The binder covered a surface formed by a proline-rich loop, neighboring helical segments and a β-strand on a YCII-related domain-containing protein from Actinomycetes. The target sequence, which may represent one domain of that protein, was: MRFIAVLRTAEAHGFPPPELAEGIAALGAEAARSGVLVDTAGLLPVATATRVGVTAGELTVTEGPFDDPAPLGAYAVYDVTTRDEVIDWTKRFMDLHRRTWPTWEGESEIRQIFGPES

The binder was a nanobody (VHH) with the starting sequence: DVQLVESGGGSVQAGGSLRLSCAASGKLSPGFIMGWFRQAPGKEREGVAAGANVGGITYYADSVKGRFTVSLDNAENTVYLQMNSLKPEDTALYYCAALLFEYGSPSHYYLKYYWGQGTQVTVSS

In silico complex, binder last:
């Protein structure tokens, strides 16, 4: 089963502390060695984003910045046997933030991806 | 690999000014972040100021807001810290830092800090 975890957080929090960056790298390496981490990335600031939409039957292209209090900041794609596995990986990821960055707030939303179970 | 070289540290009397600079060599990804940390004797290392090269985002510690200004020269891959109205409590070893996205396998991005060797700032009363 494949899941995407999407992280939303306010850019006003600033930048990850060194201890958080090290913890994220170590956790990601562990997940990769276990064969469950398919892909992960951080995203550039939302001010650099482009939205292509359909509104009232018309294609639109709009450039950032957008009025988004908690923009998408990062993602991870997992290939796991159970939903509980991705929840556990995500809890460990969020606990790194809680322990190393007490003023930080954010949310990771986990969604199952359509596709073959191979 | 990224190498960081700081300069501009020294001794100054309280109320004085110093300008730190840090040049990065090597390959910098788009959206790189550069900034400054400091560590005083007997204290934990703390973030002072940082900026991203895109998006106009900056960060300042509350203790330095209004006195310090971080700026980036993207053409020279150089970050500056203008330190005005210096106080004795600003005495510390100041480290340049760069925060970059690194590419691992398989298609695995993560954040990595790179550090300069540090430059001493001493503010006498």
């Amino acid at each position: 089963m494949r899941f995407i975890a999407v992280l939303r957080t306010a850019e006003a929090h600033g930048f990850p502390p060194p201890e958080l960056a090290e913890g994220i790298a170590a956790l990601g390496a562990e997940a990769a060695r276990s064969g469950v981490l398919v892909d992960t990335a951080g995203l550039l600031p939302v001010a650099t984003a482009t939205r292509v939409g359909v509104t009232a039957g018309e294609l639109t292209v709009t450039e950032g910045p957008f009025d988004d209090p908690a923009p998408l900041g990062a993602y991870a794609v997992y290939d796991v046997t159970t939903r509980d596995e991705v929840i556990d990986w995500t809890k460990r990821f969020m606990d790194l933030h809680r322990r190393t960055w007490p003023t930080w707030e954010g949310e990771s939303e986990i969604r199952q991806i359509f596709g073959p179970e191979s | 690999d990224v190498q960081l070289v700081e300069s501009g540290g020294g001794s100054v009397q309280a109320g004085g000014s110093l300008r730190l600079s840090c040049a990065a060599s090597g390959k910098l990804s788009p959206g790189f972040i550069m900034g400054w940390f400091r560590q005083a004797p007997g204290k934990e290392r703390e973030g002072v100021a940082a900026g991203a090269n895109v998006g106009g985002i900056t960060y300042y510690a509350d203790s330095v807001k209004g006195r310090f200004t971080v700026s980036l020269d993207n053409a020279e891959n150089t970050v500056y810290l203008q330190m005005n109205s210096l106080k004795p409590e600003d005495t510390a070893l100041y480290y340049c830092a760069a925060l970059l996205f690194e590419y691992g396998s398989p298609s695995h991005y993560y954040l990595k800090y790179y550090w300069g060797q540090g430059t001493q700032v001493t503010v006498s009363s």

Residues were numbered sequentially along each chain, not by an antibody scheme. Every structure and every effect on binding described here came from computation rather than experiment. Each mutant was made from, and compared with, the best design so far, termed the incumbent.

Val54Ser replaced a CDR2 valine that rested against target Pro45 and Thr48. The substitution was predicted to make the nanobody bind worse. Serine only grazed target Thr48, and binder Ile57 and Tyr59 lost their respective contacts with target Glu11 and Phe15. A small polar group probably covered this patch less well than valine.

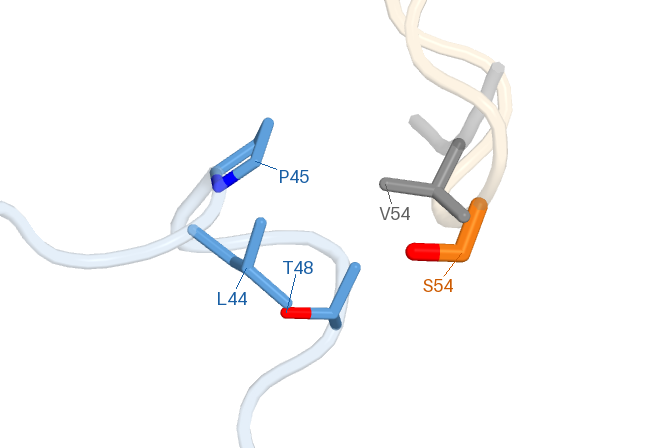
Val54Ser is shown with the old side chain in gray, the new one in orange, and target Leu44, Pro45 and Thr48 in blue. Only one of the repeated predictions is pictured each time, with dashes for its possible hydrogen bonds; only those that persist from model to model count as bonds in the text.

Tyr113Val replaced a CDR3 tyrosine that hydrogen-bonded to the backbone of target Pro16 and lay against target Pro17, Pro18 and Ala21. The mutant showed a large loss of predicted affinity. It could not be placed reliably on the target, plausibly because valine offered neither a ring to lay against the prolines nor a hydroxyl.

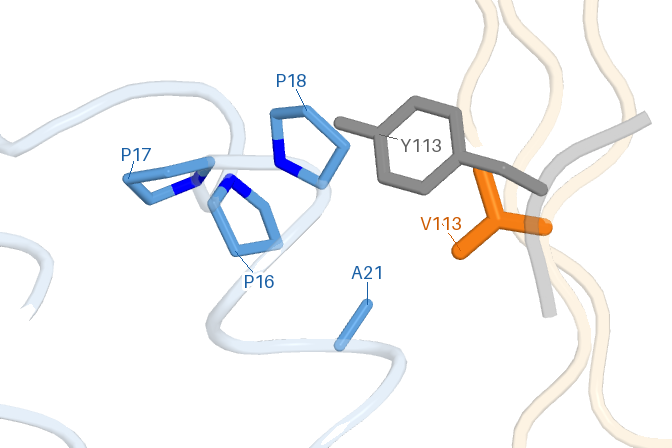
Tyr113Val is shown with target Pro16, Pro17, Pro18 and Ala21.

Leu99Pro altered a CDR3 residue in contact with target Pro16. Its computed effect on binding was strongly detrimental, and no dependable complex emerged. Proline restricts the backbone and lacks an amide hydrogen, so it may have distorted the base of CDR3.

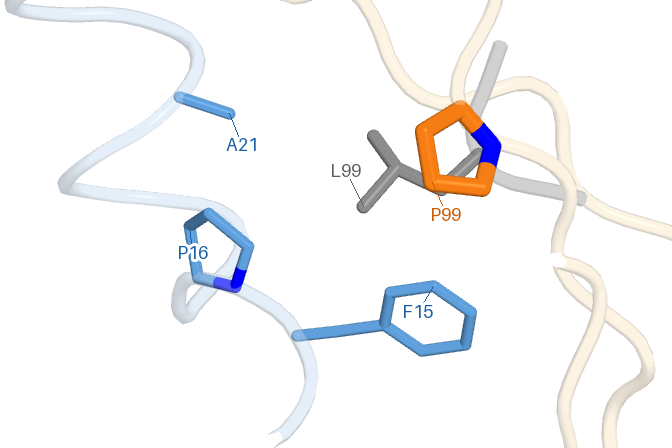
Leu99Pro is shown with target Phe15, Pro16 and Ala21.

Ile33Val shortened a CDR1 side chain that lay against target Phe15. The nanobody was predicted to bind better, and this mutant became the incumbent. Valine kept the same contact, so the contacts alone did not explain the gain, although the smaller group may have accommodated the ring more comfortably.

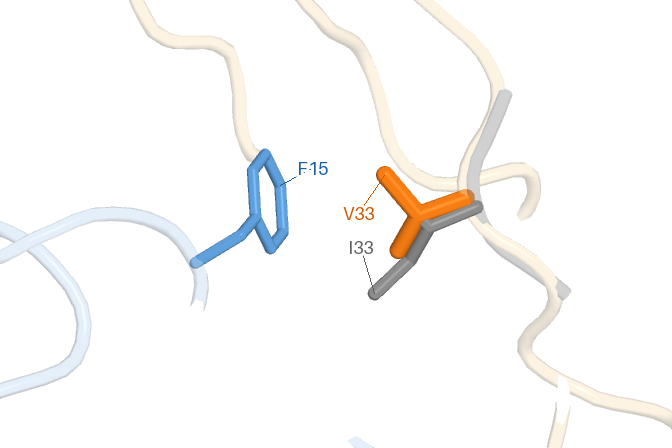
Ile33Val is shown with target Phe15.

Ala52His enlarged a CDR2 residue that also touched target Phe15. Predicted affinity fell. Histidine met target Pro45 instead, and binder Ile57 lost contact with target Phe15, suggesting that there was too little room for an imidazole beside that ring.

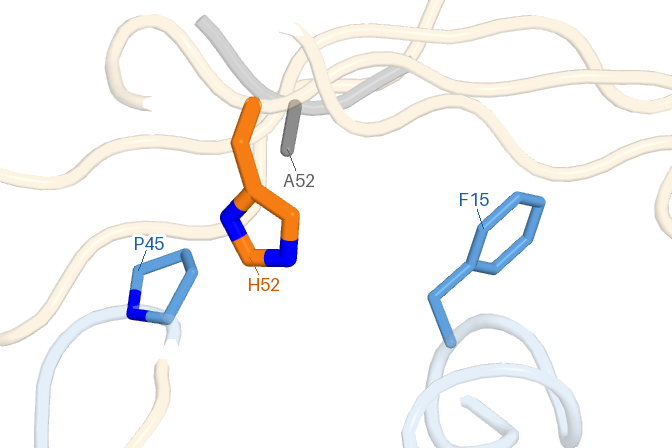
Ala52His is shown with target Phe15 and Pro45.

Tyr113Trp put a larger aromatic group in place of the tyrosine lying along target Pro16 to Pro18. The modelled effect on binding was highly unfavorable, with no well-defined binding mode. Aromatic character alone was apparently insufficient, perhaps because the indole was too broad or held its hydrogen-bond donor in a different place.

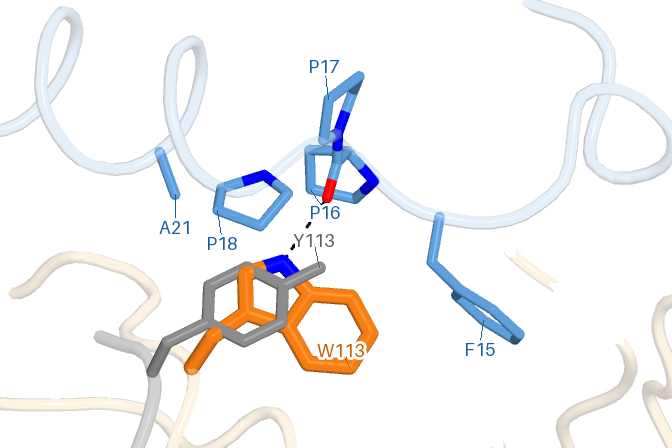
Tyr113Trp is shown with target Phe15, Pro16, Pro17, Pro18 and Ala21.

Ser107His changed a CDR3 serine that only brushed target Val38. The nanobody was predicted to bind about as well as before, and the incumbent was retained. Histidine lay against target Asp39, and its backbone hydrogen-bonded to that of target Thr40. Such a bond requires no particular side chain, which may explain the tolerance.

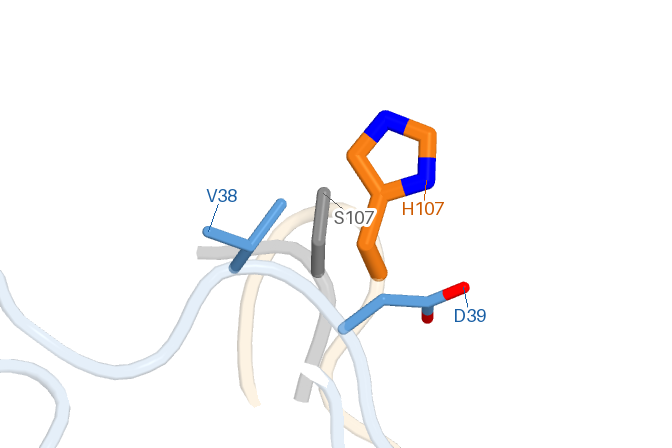
Ser107His is shown with target Val38 and Asp39.

Phe101Asp placed a negative charge where a CDR3 ring had covered target Gly42. Predicted affinity dropped sharply. Aspartate found no stable partner, the nanobody shifted, and binder Ala52 and Ile57 came away from target Phe15. Bringing a carboxylate near this stretch of the strand may have cost it hydration without offering anything in return.

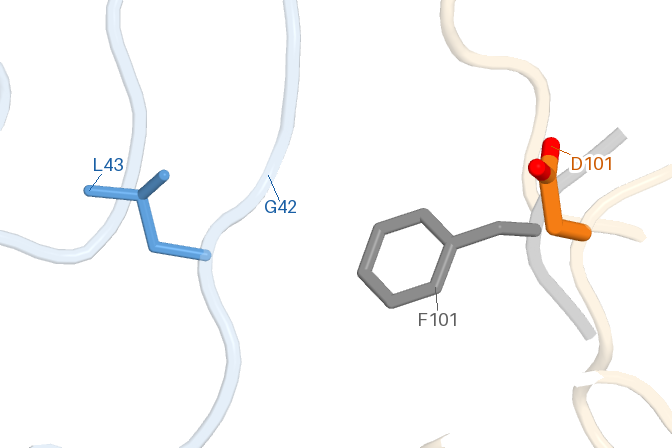
Phe101Asp is shown with target Gly42 and Leu43.

Leu99Tyr enlarged a leucine that, in the incumbent, made only glancing contact with target Phe15, Pro16 and Ala21. The computed effect on binding was severely detrimental. Tyrosine pressed against target Phe15 and Pro16, but the nanobody moved, and binder Ala52 and Ile57 lost their hold on target Phe15. The added bulk probably made its own contacts at the expense of the surrounding fit.

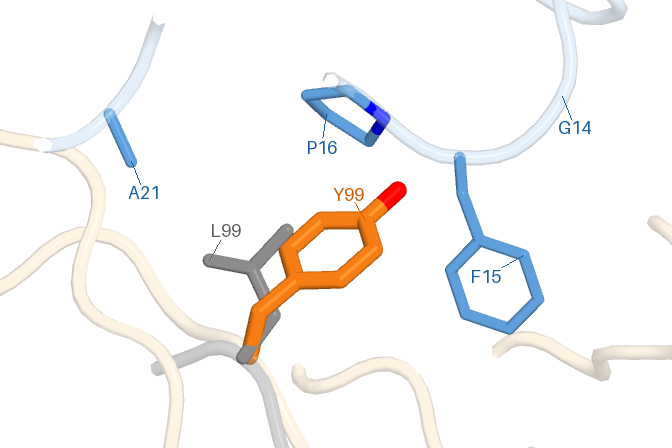
Leu99Tyr is shown with target Gly14, Phe15, Pro16 and Ala21.

Leu99Val shortened the same leucine at its loose contact with target Phe15, Pro16 and Ala21. The nanobody was predicted to bind worse. Valine made no persistent contact, although binder Leu111 settled against target Ala21. Together with the proline and tyrosine mutants, this suggested that leucine was long enough to reach the target loop without crowding it.

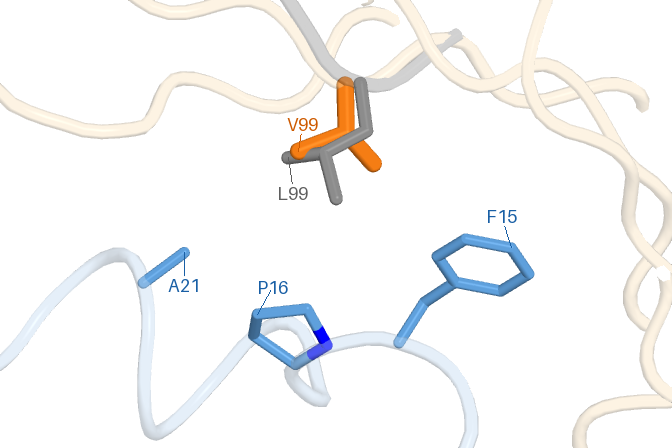
Leu99Val is shown with target Phe15, Pro16 and Ala21.

Tyr113His introduced a smaller, polar ring where tyrosine bonded to the target Pro16 backbone and touched target Pro17, Pro18 and Ala21. A large loss of predicted affinity followed, and the complex could not be modelled with confidence. Histidine can donate a hydrogen bond, but it probably lacked the reach of tyrosine.

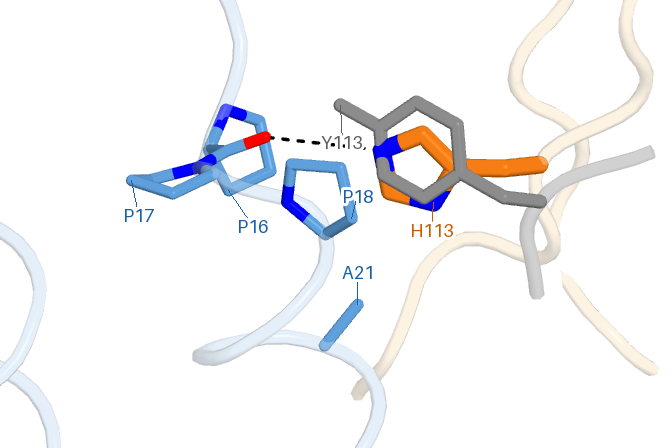
Tyr113His is shown with target Pro16, Pro17, Pro18 and Ala21.

Gly51Phe added an aromatic side chain at a CDR2 glycine in marginal contact with target Phe15. Its modelled effect on binding was detrimental. The new ring did not engage the target consistently, while binder Ala52, Ile57 and Tyr59 all lost contact with target Phe15. It may have deformed the CDR2 surface that received that residue.

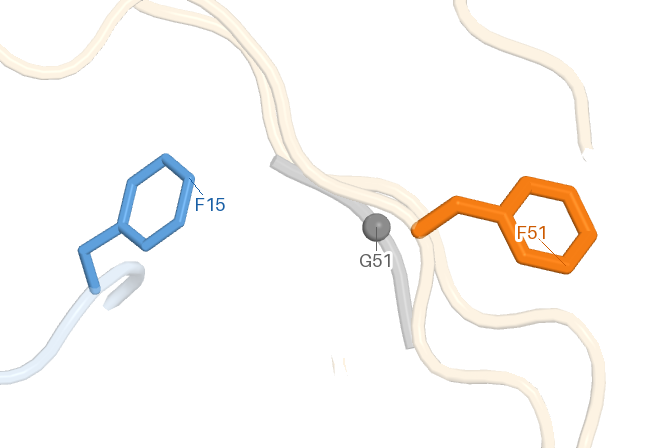
Gly51Phe is shown with target Phe15.

Val33Lys and Leu111Tyr were introduced together, replacing the valine against target Phe15 and a CDR3 leucine that skimmed target Pro16 and Ala21. The pair was predicted to make the nanobody bind worse. Binder Tyr111 reached target Ala21 and Ile24, but Lys33 scarcely met target Gly14 and Phe15, and binder Ala52, Ile57 and Tyr59 separated from the latter. A charge beside that ring was a plausible cause, though neither substitution was tested alone.

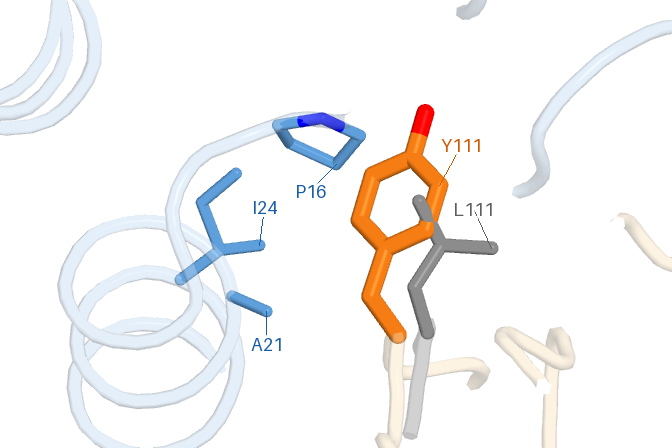
Leu111Tyr is shown with target Pro16, Ala21 and Ile24.

Tyr113Ser retained a hydroxyl but removed the ring that lay against target Pro17, Pro18 and Ala21. Predicted affinity fell steeply, and no reliable placement was obtained. Serine was presumably too short to reach the target Pro16 backbone and too small to cover the prolines.

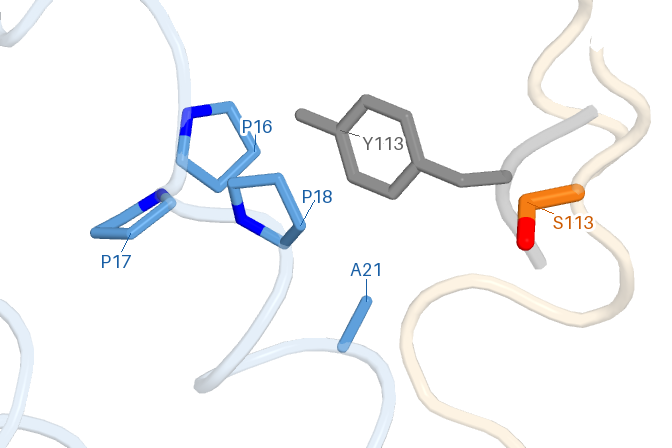
Tyr113Ser is shown with target Pro16, Pro17, Pro18 and Ala21.

Phe101Gln exchanged the ring over target Gly42 for a neutral amide. The computed effect on binding was favorable, and the mutant, which also carried Ile33Val, became the incumbent. Glutamine made only light contact with target Ala41 and Gly42, so added packing did not account for the gain. The contrast with aspartate suggested that its charge or shorter reach, rather than removal of the ring, had caused the earlier loss.

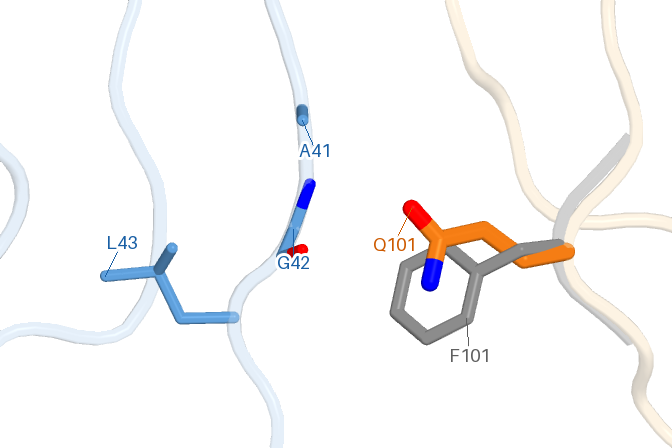
Phe101Gln is shown with target Ala41, Gly42 and Leu43.

Gly55Lys and Leu111Val jointly changed a CDR2 glycine at the fringe of target Pro45 and Ala47 and the leucine that now rested on target Pro16. The nanobody was predicted to bind far worse. Lysine hydrogen-bonded to the target Ala47 backbone and touched target Thr48, whereas valine only grazed target Pro16 and Ala21. The nanobody shifted, and its Ala52 and Ile57 again left target Phe15. Either substitution could have driven that displacement.

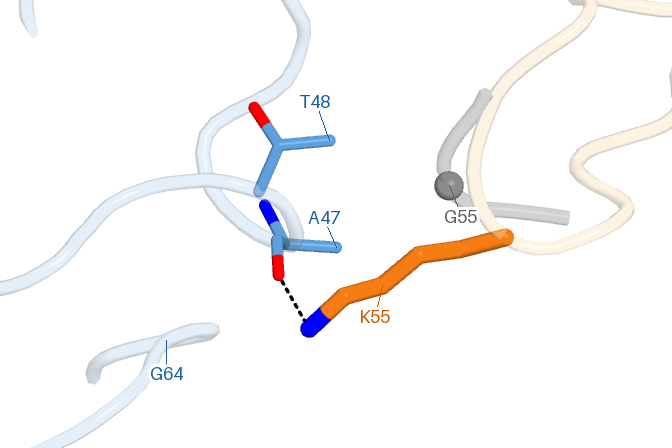
Gly55Lys is shown with target Ala47, Thr48 and Gly64, with the old binder superimposed on the new pose.

Ala50Leu and Tyr109Ala were combined in one mutant. The CDR2 alanine had touched target Phe15, while the CDR3 tyrosine had contacted target Ala41 and formed a backbone-to-backbone hydrogen bond with target Thr40. Predicted affinity rose, and the mutant became the incumbent. Both new residues preserved these interactions. Leucine may have filled the space beside target Phe15 more fully, and the strand contact apparently did not need the tyrosine ring, but the gain could not be assigned to either substitution.

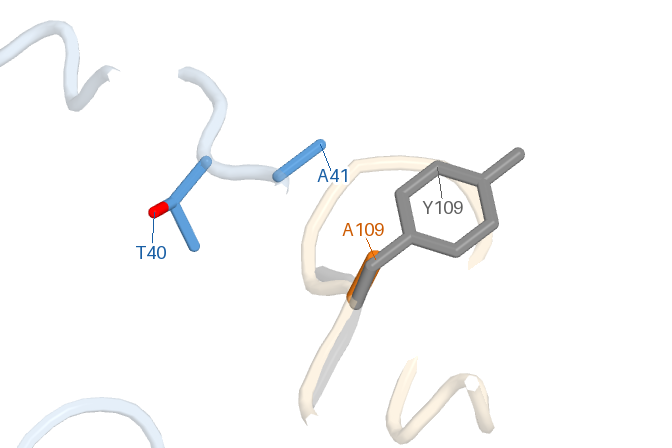
Tyr109Ala is shown with target Thr40 and Ala41.

The best design overall carried Ile33Val, Ala50Leu, Phe101Gln and Tyr109Ala. It was predicted to bind far better than the starting nanobody, and its interface was modelled with confidence. Its sequence was: DVQLVESGGGSVQAGGSLRLSCAASGKLSPGFVMGWFRQAPGKEREGVALGANVGGITYYADSVKGRFTVSLDNAENTVYLQMNSLKPEDTALYYCAALLQEYGSPSHAYLKYYWGQGTQVTVSS

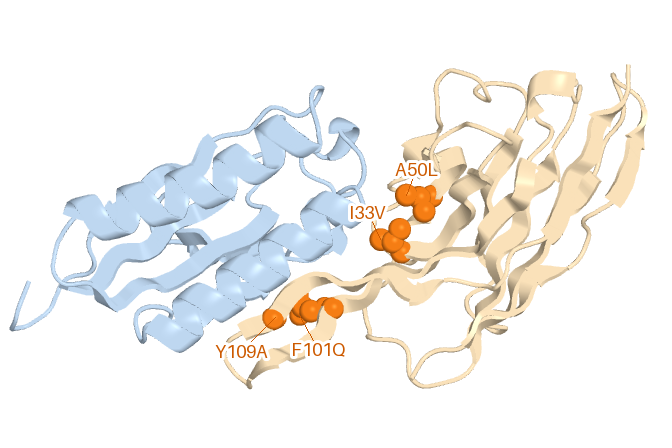
The whole final complex is shown with the target in pale blue, the binder in pale orange, and the side chains that differ from the start as orange spheres.

Taken together, the predictions favored a close-fitting nonpolar enclosure for target Phe15, formed by binder Val33, Leu50, Ala52, Ile57 and Tyr59. Small residues were preferred at binder positions 51 and 52, and valine was preferred to serine at position 54, beside target Pro45 and Thr48. Along the target's proline loop, the models called for tyrosine at binder position 113, where it supplied both a ring and a hydrogen bond to the target backbone, and none of the four replacements came close. Leucine suited binder position 99 next to target Pro16, while framework residues Phe37 and Trp115 of the binder, which were never varied, covered target Pro18.

At the target strand, the favored design paired the backbones of binder Ser107 and Ala109 with target Thr40, leaving some freedom in those side chains, and binder His108 and Tyr110 rested on the adjacent helix. Neutral glutamine was preferred at binder position 101. The predictions argued against aspartate there, against proline, tyrosine or valine at binder position 99, and against larger side chains that gained a local contact while loosening the enclosure around target Phe15.